The target was the flavin prenyltransferase UbiX from Escherichia coli O157:H7.

Target sequence: MKRLIVGISGASGAIYGVRLLQVLRDVTDIETHLVMSQAARQTLSLETDFSLREVQALADVTHDARDIAASISSGSFQTLGMVILPCSIKTLSGIVHSYTDGLLTRAADVVLKERRPLVLCVRETPLHLGHLRLMTQAAEIGAVIMPPVPAFYHRPQSLDDVINQTVNRVLDQFAITLPEDLFARWQGA

Starting nanobody, numbered sequentially along its chain: EVQLVESGGRLVRTGGSLRLSCAASGFTSRIRLMGWFRQAPGKEREVVAAIRPKFGSTWHADFVKGRFTISRDNAKNTVYLQMNSLKPEDTAVYYCAASEIAMSYSSEEAYDYWGQGTQVTVSS

Backbone model:
């Protein structure tokens, strides 16, 4: 049994986090651990028809963002790493500075110190220099910066196609194999 | 629409053993967490043990560690509490509880569904 920490922060794109959890339900050897920031609850309500309870029920384990004693706050709790999808600039800044005022940033800080993969799907546009500097610093300390920027080479026919491709590429960062790929992979021109 | 039915509570002597069962029915595929609570006369209900059924991860309260073991039979949608080295202070009504969200194993409010309870009495 493997564990993956899924963080959802307050940037636009709550549907990406929800879809990641839905897709991971088909991966029988991975226990998902959800942490949502307070801001993410608002974004979820604004952008989707999913209730907070419905999203929490998609995860195997749900952690309260205020619970500093949670298992994922300790390096001795083994995980594959963490993805934050979407990742707000606020969350990025907290991670870069080890300002762990809640479980979301604390879990990310633990993942980094244990040298486990941390994937930050930073969503902010346009970007100013301060944002870019934060992304650079995060990359320097070992995070993967993976903004949820869509690709079109697979000729998406729906919004779902766009979302699914991004989610599948996030899973690729952890070498997580789905029963079936969610998009056609590039085989060469 | 999950229903929980406990069984197995009875009178046992100090030092004895007992196994409680909790059979779940209805929309059991939504269950993420199951737990055992107990309530002695005049006391508040307290968590004894919890299990996340999908992977079998367990938790036990400190006052029962080494004596009680929670387990699950996935084929029967049943959770068990094996109680060994019983003491008079273990006398209580034992309740099975379940939740669609695995968030807090110790808070009663985190559990959506409750069984009727089964009486365990430990005599000297």
């Amino acid at each position: 049994m493997k564990r993956l920490i899924v963080g959802i922060s307050g940037a636009s794109g709550a549907i990406y986090g929800v879809r990641l959890l839905q897709v991971l339900r088909d991966v029988t050897d991975i226990e998902t651990h959800l942490v949502m920031s307070q801001a993410a609850r608002q974004t979820l309500s604004l952008e989707t028809d999913f209730s907070l309870r419905e999203v929490q029920a998609l995860a195997d384990v749900t952690h309260d963002a205020r619970d500093i004693a949670a298992s994922i706050s300790s390096g001795s709790f083994q995980t594959l790493g963490m993805v934050i999808l979407p990742c707000s600039i606020k969350t990025l800044s907290g991670i870069v500075h080890s300002y762990t005022d809640g479980l979301l940033t604390r879990a990310a800080d633990v993942v980094l110190k244990e040298r486990r993969p941390l994937v930050l799907c930073v969503r902010e546009t346009p970007l100013h220099l301060g944002h870019l500097r934060l992304m650079t610093q995060a990359a320097e300390i070992g995070a993967v910066i993976m903004p949820p920027v869509p690709a079109f080479y697979h000729r998406p026919q729906s919004l779902d196609d766009v979302i699914n491709q991004t989610v599948n590429r996030v899973l690729d960062q952890f070498a997580i194999t789905l029963p079936e790929d969610l998009f056609a992979r590039w085989q060469g021109a | 629409e999950v229903q929980l039915v406990e069984s197995g509570g009875r009178l046992v002597r100090t030092g004895g053993s007992l196994r409680l069962s909790c059979a779940a029915s209805g929309f059991t595929s939504r269950i993420r967490l199951m737990g055992w609570f107990r309530q002695a006369p005049g006391k508040e209900r307290e968590v004894v043990a919890a299990i996340r059924p999908k992977f079998g991860s367990t938790w036990h309260a400190d006052f029962v560690k080494g004596r009680f073991t929670i387990s699950r039979d996935n084929a029967k949608n049943t959770v068990y509490l094996q109680m060994n080295s019983l003491k008079p202070e273990d006398t209580a009504v034992y309740y099975c509880a379940a939740s669609e969200i695995a968030m807090s194993y110790s808070s009663e409010e985190a559990y959506d569904y409750w069984g009727q309870g089964t009486q365990v009495t430990v005599s000297s």

Nothing was measured in a laboratory: all structures and outcomes here are computed predictions.

## Variant 1: S107D

S107D replaced Ser107, a residue in the binder's CDR3 loop that had no lasting contact with the target. The variant ranked about level with the starting design, which remained the current lead. Asp107 found no partner either, and the binder's Phe55 lost its contact with target Thr28. The added charge probably sat too far from the target to matter.

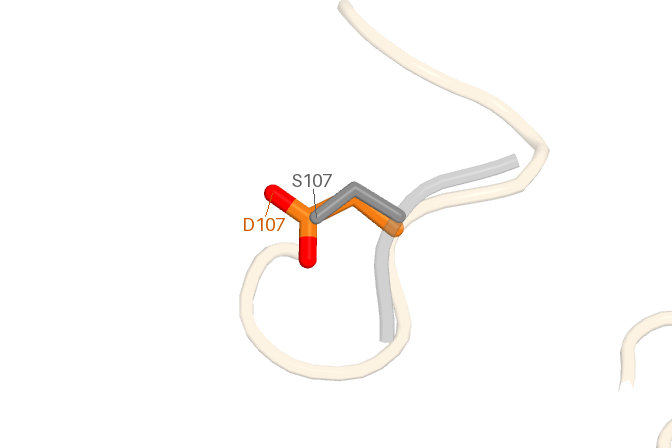
S107D, with the old side chain in gray and the new one in orange; target residues, blue in the close-ups, are too distant to appear here. Here and below, any dashes link polar atoms that lie close in one sampled model; the text goes by what most predictions agree on, which may be fewer bonds.

## Variant 2: R32W

In CDR1, R32W removed an arginine that hydrogen-bonded to the backbone of target Ala57 and Leu58, formed a salt bridge with Asp60 and lay near the like-charged Arg25. The result was a large predicted loss. The binder could no longer be placed on the target with confidence. A rigid, uncharged indole was probably a poor substitute for a flexible, positive hydrogen-bond donor.

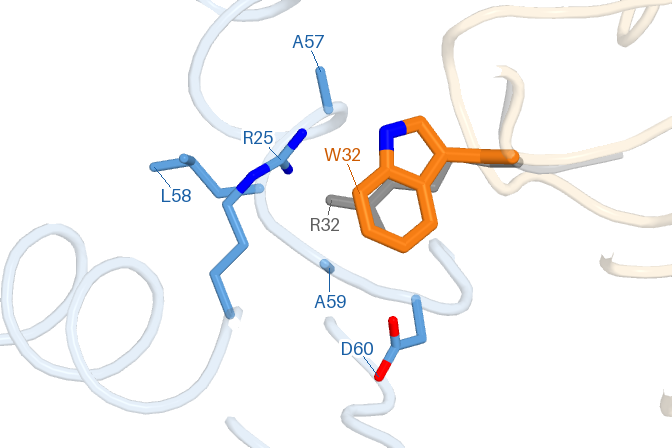
R32W beside target Arg25, Ala57, Leu58, Ala59 and Asp60.

## Variant 3: S57E

S57E lengthened the binder's Ser57, a CDR2 residue that only grazed target Met1 and Glu31. The predicted effect was neutral, and the current lead stood. Glu57 formed a salt bridge with target Arg3 but also approached the negative Glu31, while the binder's Lys54 gained a hydrogen bond to the backbone of target Ile30. Attraction and repulsion may have roughly cancelled.

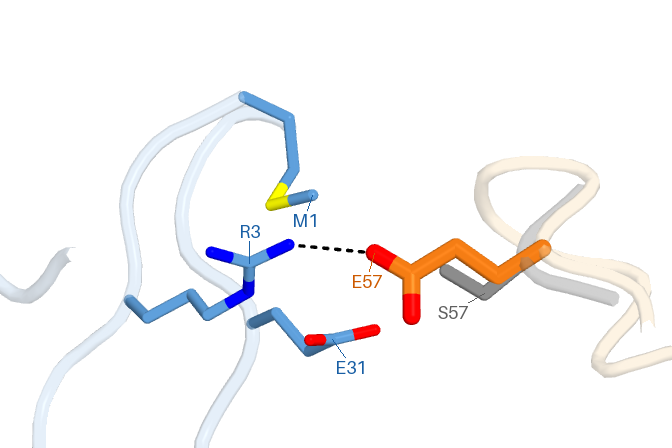
S57E with target Met1, Arg3 and Glu31.

## Variant 4: A102F

Ala102 in CDR3 shared a backbone hydrogen bond with target Thr62, and A102F gave it an aromatic ring. This variant ranked lower than the current lead. Phe102 kept the bond and rested against target Val61, but other contacts shifted: the binder's Arg52 lost Val61, its Phe55 lost target Met1 and Thr28, and its Arg30 approached target Arg25. The ring may have made its own contact at the expense of the CDR2 fit.

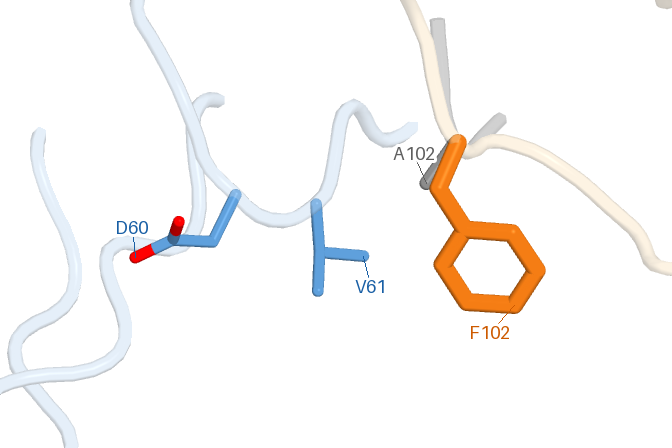
A102F near target Asp60 and Val61.

## Variant 5: S57E/S99A

S57E/S99A changed two binder serines: Ser57, which brushed target Met1 and Glu31, and Ser99 in CDR3, which had no stable target contact. The pair ranked higher and became the current lead. Glu57 again bridged to target Arg3 near Glu31, and the bond from the binder's Lys54 to target Ile30 reappeared. Since S57E alone had been neutral, S99A seems to have contributed, by itself or together with it. Ala99 made no steady target contact, so the contacts do not explain how.

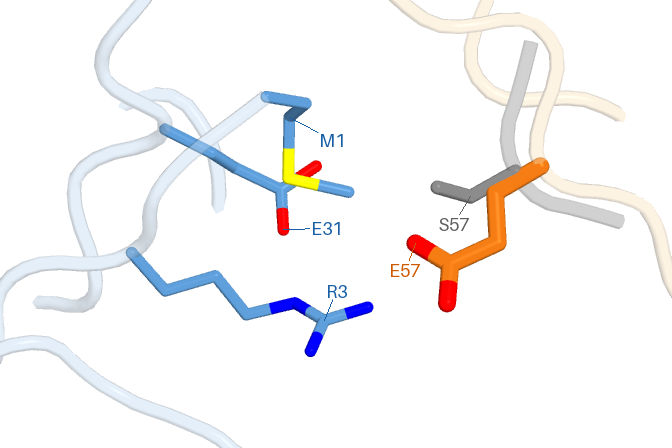
The S57E edit among target Met1, Arg3 and Glu31.

## Variant 6: S107D

S107D was tried again, now on top of S57E/S99A, where the binder's Ser107 still lacked a regular target partner. The ranking hardly moved, and the edit was not kept. Asp107 also stayed out of steady contact. The binder's Glu57 no longer sat close to target Glu31, but this brought no evident benefit.

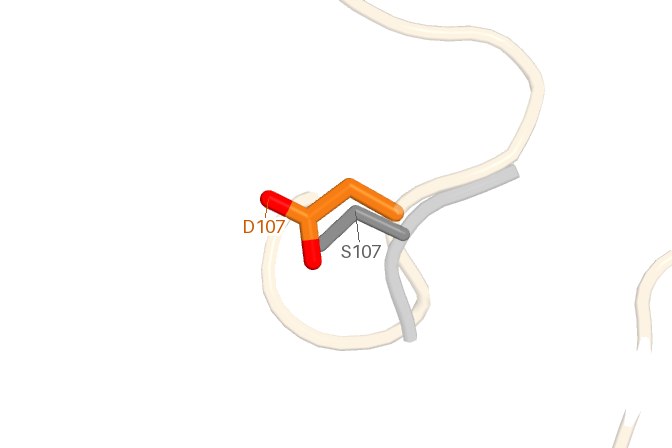
S107D, with no target residue near enough to be drawn.

## Variant 7: K54Y

Lys54 in CDR2 lay against target Asp60, formed a salt bridge with it and hydrogen-bonded to the backbone of Ile30. K54Y put a tyrosine there. The predicted effect was strongly negative, and no reliable binding arrangement emerged. Tyrosine cannot pair with an aspartate as lysine does, so the lost charge is a likely cause, though the ring's bulk may also have mattered.

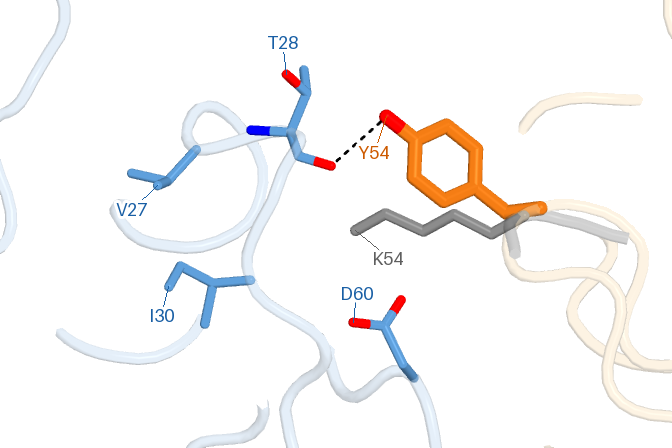
K54Y with target Val27, Thr28, Ile30 and Asp60.

## Variant 8: R52H

R52H shortened the CDR2 arginine that formed a salt bridge with target Glu31 and leaned on Val61. It ranked far below the current lead. His52 still touched Val61, but the salt bridge was gone, as was the hydrogen bond from the binder's Lys54 to target Ile30. Histidine is mostly uncharged at neutral pH, and it probably lacked both the charge and the reach to engage Glu31.

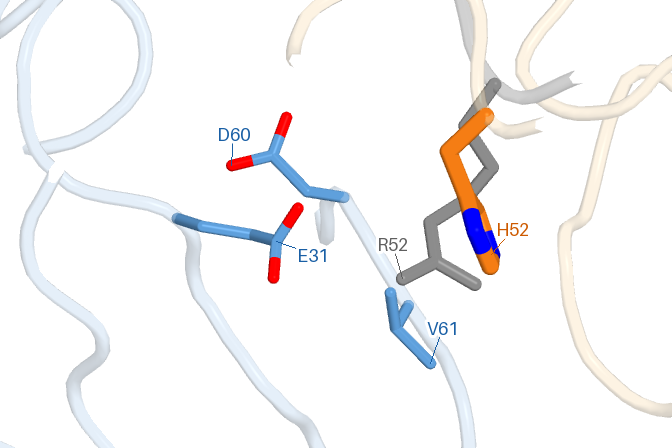
R52H beside target Glu31, Asp60 and Val61.

## Variant 9: E100W

E100W placed a tryptophan in CDR3, where Glu100 had only skimmed target Arg53 and Ala57. A large predicted loss followed. Trp100 settled against target Ala57, and the binder's Lys54 and Ile101 gained contacts with target Thr28 and Thr62, respectively. These additions do not explain the loss. Perhaps the glutamate supported the loop's shape or complemented the positive charge of target Arg53.

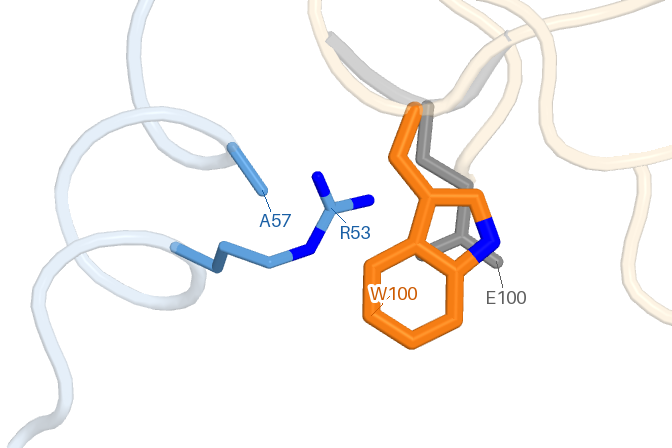
E100W near target Arg53 and Ala57.

## Variant 10: R32W/R52N

R32W/R52N replaced two binder arginines. Arg32 had bonded to the backbone of target Ala57, Leu58 and Ala59 and paired with Asp60, while Arg52 had paired with target Glu31 and touched Val61. The variant ranked far lower, and its position on the target was uncertain. R32W alone had done much the same to the starting design, so the share due to R52N could not be judged.

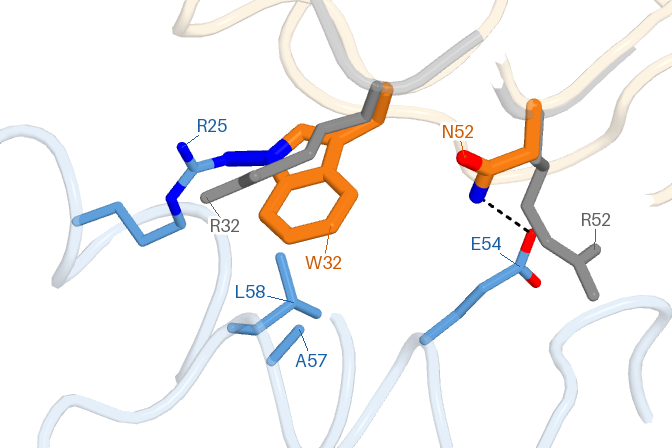
R32W/R52N, with the old binder laid onto the new pose and target Arg25, Glu54, Ala57 and Leu58 drawn.

## Variant 11: I101D

Ile101 in CDR3 nestled against Arg53, Gln56 and Ala57 on a target helix, and I101D made it acidic. The predicted effect was sharply negative. The modelled complex was too uncertain for new contacts to be assigned. Although target Arg53 is positive, this patch probably favored a nonpolar side chain, since aspartate covers less surface and is costly to remove from water.

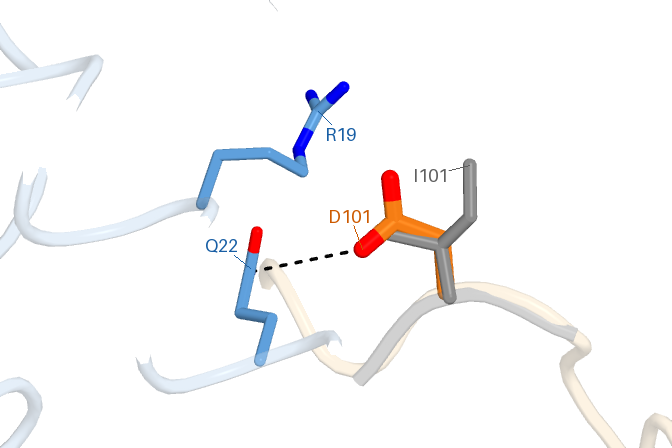
I101D, with the old binder superimposed on the new pose and target Arg19 and Gln22 drawn.

## Variant 12: R32K

R32K put lysine in place of the CDR1 arginine that bonded to the target backbone from Ala57 to Ala59 and paired with Asp60, close to Arg25. This gave a predicted gain, and the edit joined S57E/S99A in the current lead. Lys32 kept the hydrogen bonds to Ala57 and Ala59 but gave up Leu58 and the salt bridge, so that bridge was apparently dispensable. The contacts alone do not account for the gain; a slimmer positive group may simply have fitted the backbone carbonyls more comfortably.

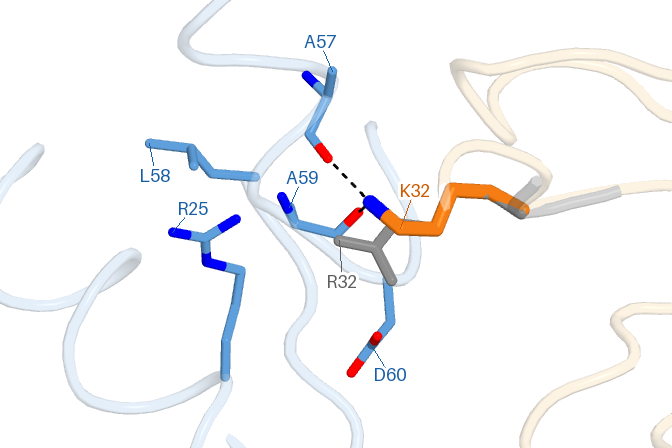
R32K with target Arg25 and the stretch from Ala57 to Asp60.

## Variant 13: R52W

R52W introduced an indole where the binder's Arg52 paired with target Glu31 and contacted Val61. The variant ranked lower and was dropped. Trp52 made only glancing contact with target Asp60 and Val61. As with histidine, the salt bridge disappeared, which suggested that this position depended on a long, positive side chain more than on size alone.

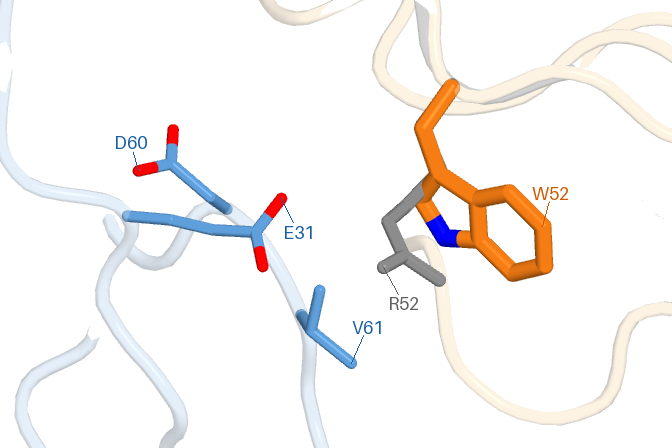
R52W near target Glu31, Asp60 and Val61.

## Variant 14: A102D

A102D added a carboxylate to Ala102 in CDR3, whose backbone was hydrogen-bonded to that of target Thr62. The predicted effect was slightly positive, enough to carry the edit into the current lead. Asp102 preserved the bond and added contact with target Val61. Phenylalanine had reached Val61 too, but aspartate did so without displacing other contacts, which may explain its small advantage. It formed no salt bridge, so the role of its charge was unclear.

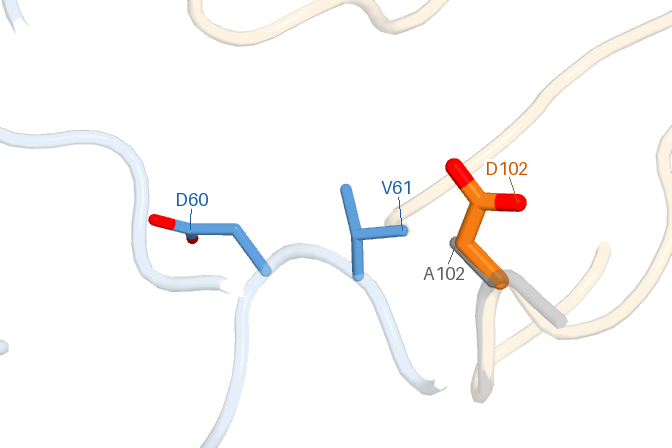
A102D beside target Asp60 and Val61.

## Variant 15: F55H/D102A

F55H/D102A changed Phe55 in CDR2, which lay across target Met1, Asp29, Ile30 and Glu31, and reverted Asp102, which contacted target Val61 and Thr62. Together they produced a large predicted loss. His55 retained only Met1 and Glu31, and Ala102 only its backbone bond to Thr62. The binder's Glu57 also lost target Met1 and Arg3. Because A102D had helped only slightly, the smaller, more polar ring at position 55 was the likelier cause, although F55H was not tested alone.

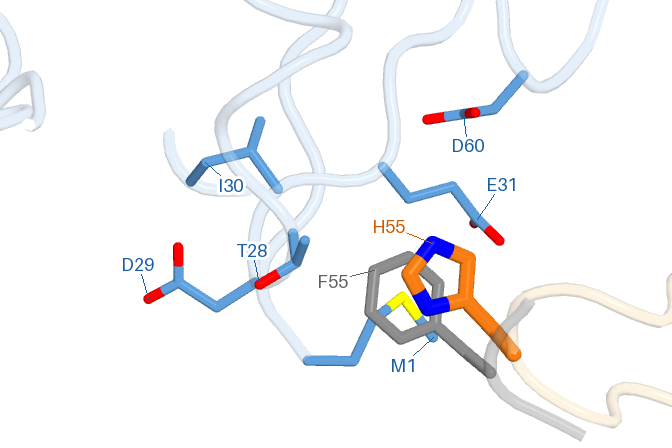
F55H with target Met1, Thr28, Asp29, Ile30, Glu31 and Asp60.

## Variant 16: K32Q/D102M

K32Q/D102M neutralized two binder residues: Lys32, bonded to the backbone of target Ala57 and Ala59 near Arg25, and Asp102, in contact with target Val61 and Thr62. The combination ranked much lower than the current lead. Gln32 and Met102 kept the hydrogen bonds, and Met102 still touched Val61. However, the binder's Arg52 lost Val61, and its Phe55 exchanged target Asp29 and Ile30 for Asp60. The missing charge at 32 or the extra bulk at 102 could have unsettled the fit, but their effects could not be separated.

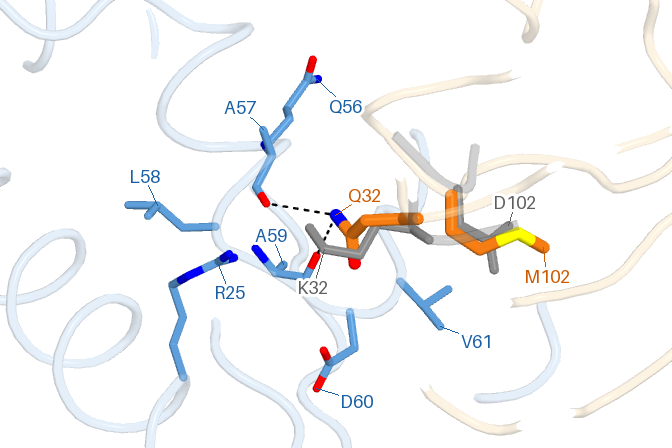
K32Q/D102M with target Arg25 and the stretch from Gln56 to Val61.

## Variant 17: F55H/E57T

Both edits in F55H/E57T fell in CDR2. Phe55 had covered target Met1 and Asp29 through Glu31, while Glu57 had touched target Met1 and bridged to Arg3, close to Glu31. The predicted loss was large, leaving the current lead unchanged. His55 again reached only Met1 and Glu31, and Thr57 scarcely met those same residues. The binder's Arg52 also lost its salt bridge to Glu31, and its Asp102 lost target Val61. Reduced packing and lost charge pairing probably both contributed, though neither edit was isolated.

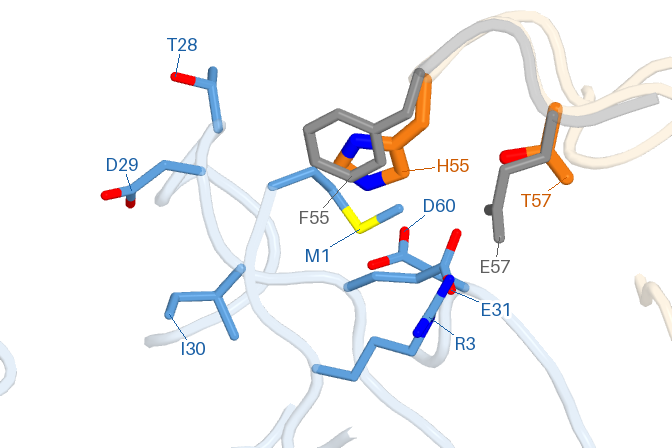
F55H/E57T with target Met1, Arg3, Thr28 through Glu31, and Asp60.

## The resulting design and what the target favored

The best design overall was variant 14, which carried R32K/S57E/S99A/A102D and ranked far higher than the starting nanobody.

Final sequence: EVQLVESGGRLVRTGGSLRLSCAASGFTSRIKLMGWFRQAPGKEREVVAAIRPKFGETWHADFVKGRFTISRDNAKNTVYLQMNSLKPEDTAVYYCAAAEIDMSYSSEEAYDYWGQGTQVTVSS

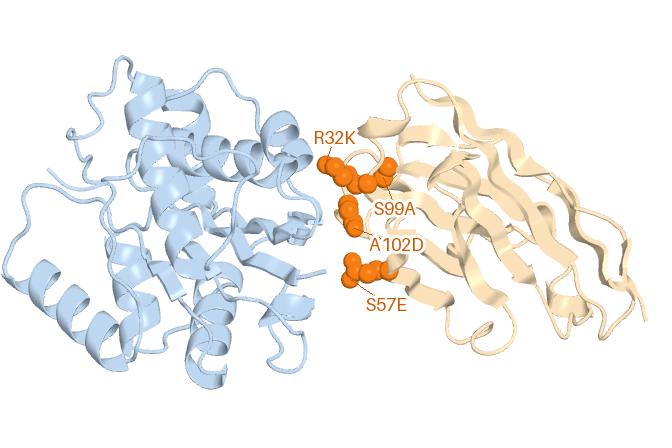
The whole final complex, with the target in pale blue, the binder in pale orange and the side chains that differ from the start as orange spheres.

The predictions favored positive side chains at three binder positions. At 32, lysine ranked above arginine as a hydrogen-bond donor to the backbone of target Ala57 and Ala59. Arg52 paired with target Glu31, and Lys54 with target Asp60. Glu57 added a salt bridge to target Arg3, although its predicted benefit appeared only alongside Ala99.

They also favored nonpolar packing, with the binder's Phe55 over target Met1 and Asp29 through Glu31, and its Ile101 against the target helix bearing Arg53, Gln56 and Ala57. Position 102 did best with a small residue, aspartate slightly ahead of alanine, beside its backbone bond to target Thr62. The binder's Met103 touched Thr62 and its Asp112 paired with target Arg53, but neither was varied.

The changes to avoid, by these predictions, were aromatic rings at binder positions 32, 52, 54, 100 and 102, aspartate at 101, and probably histidine at 55. Extra contact from a bulky side chain did not raise the ranking, and the favored designs were those that left the CDR2 salt bridges and the nonpolar patches in place.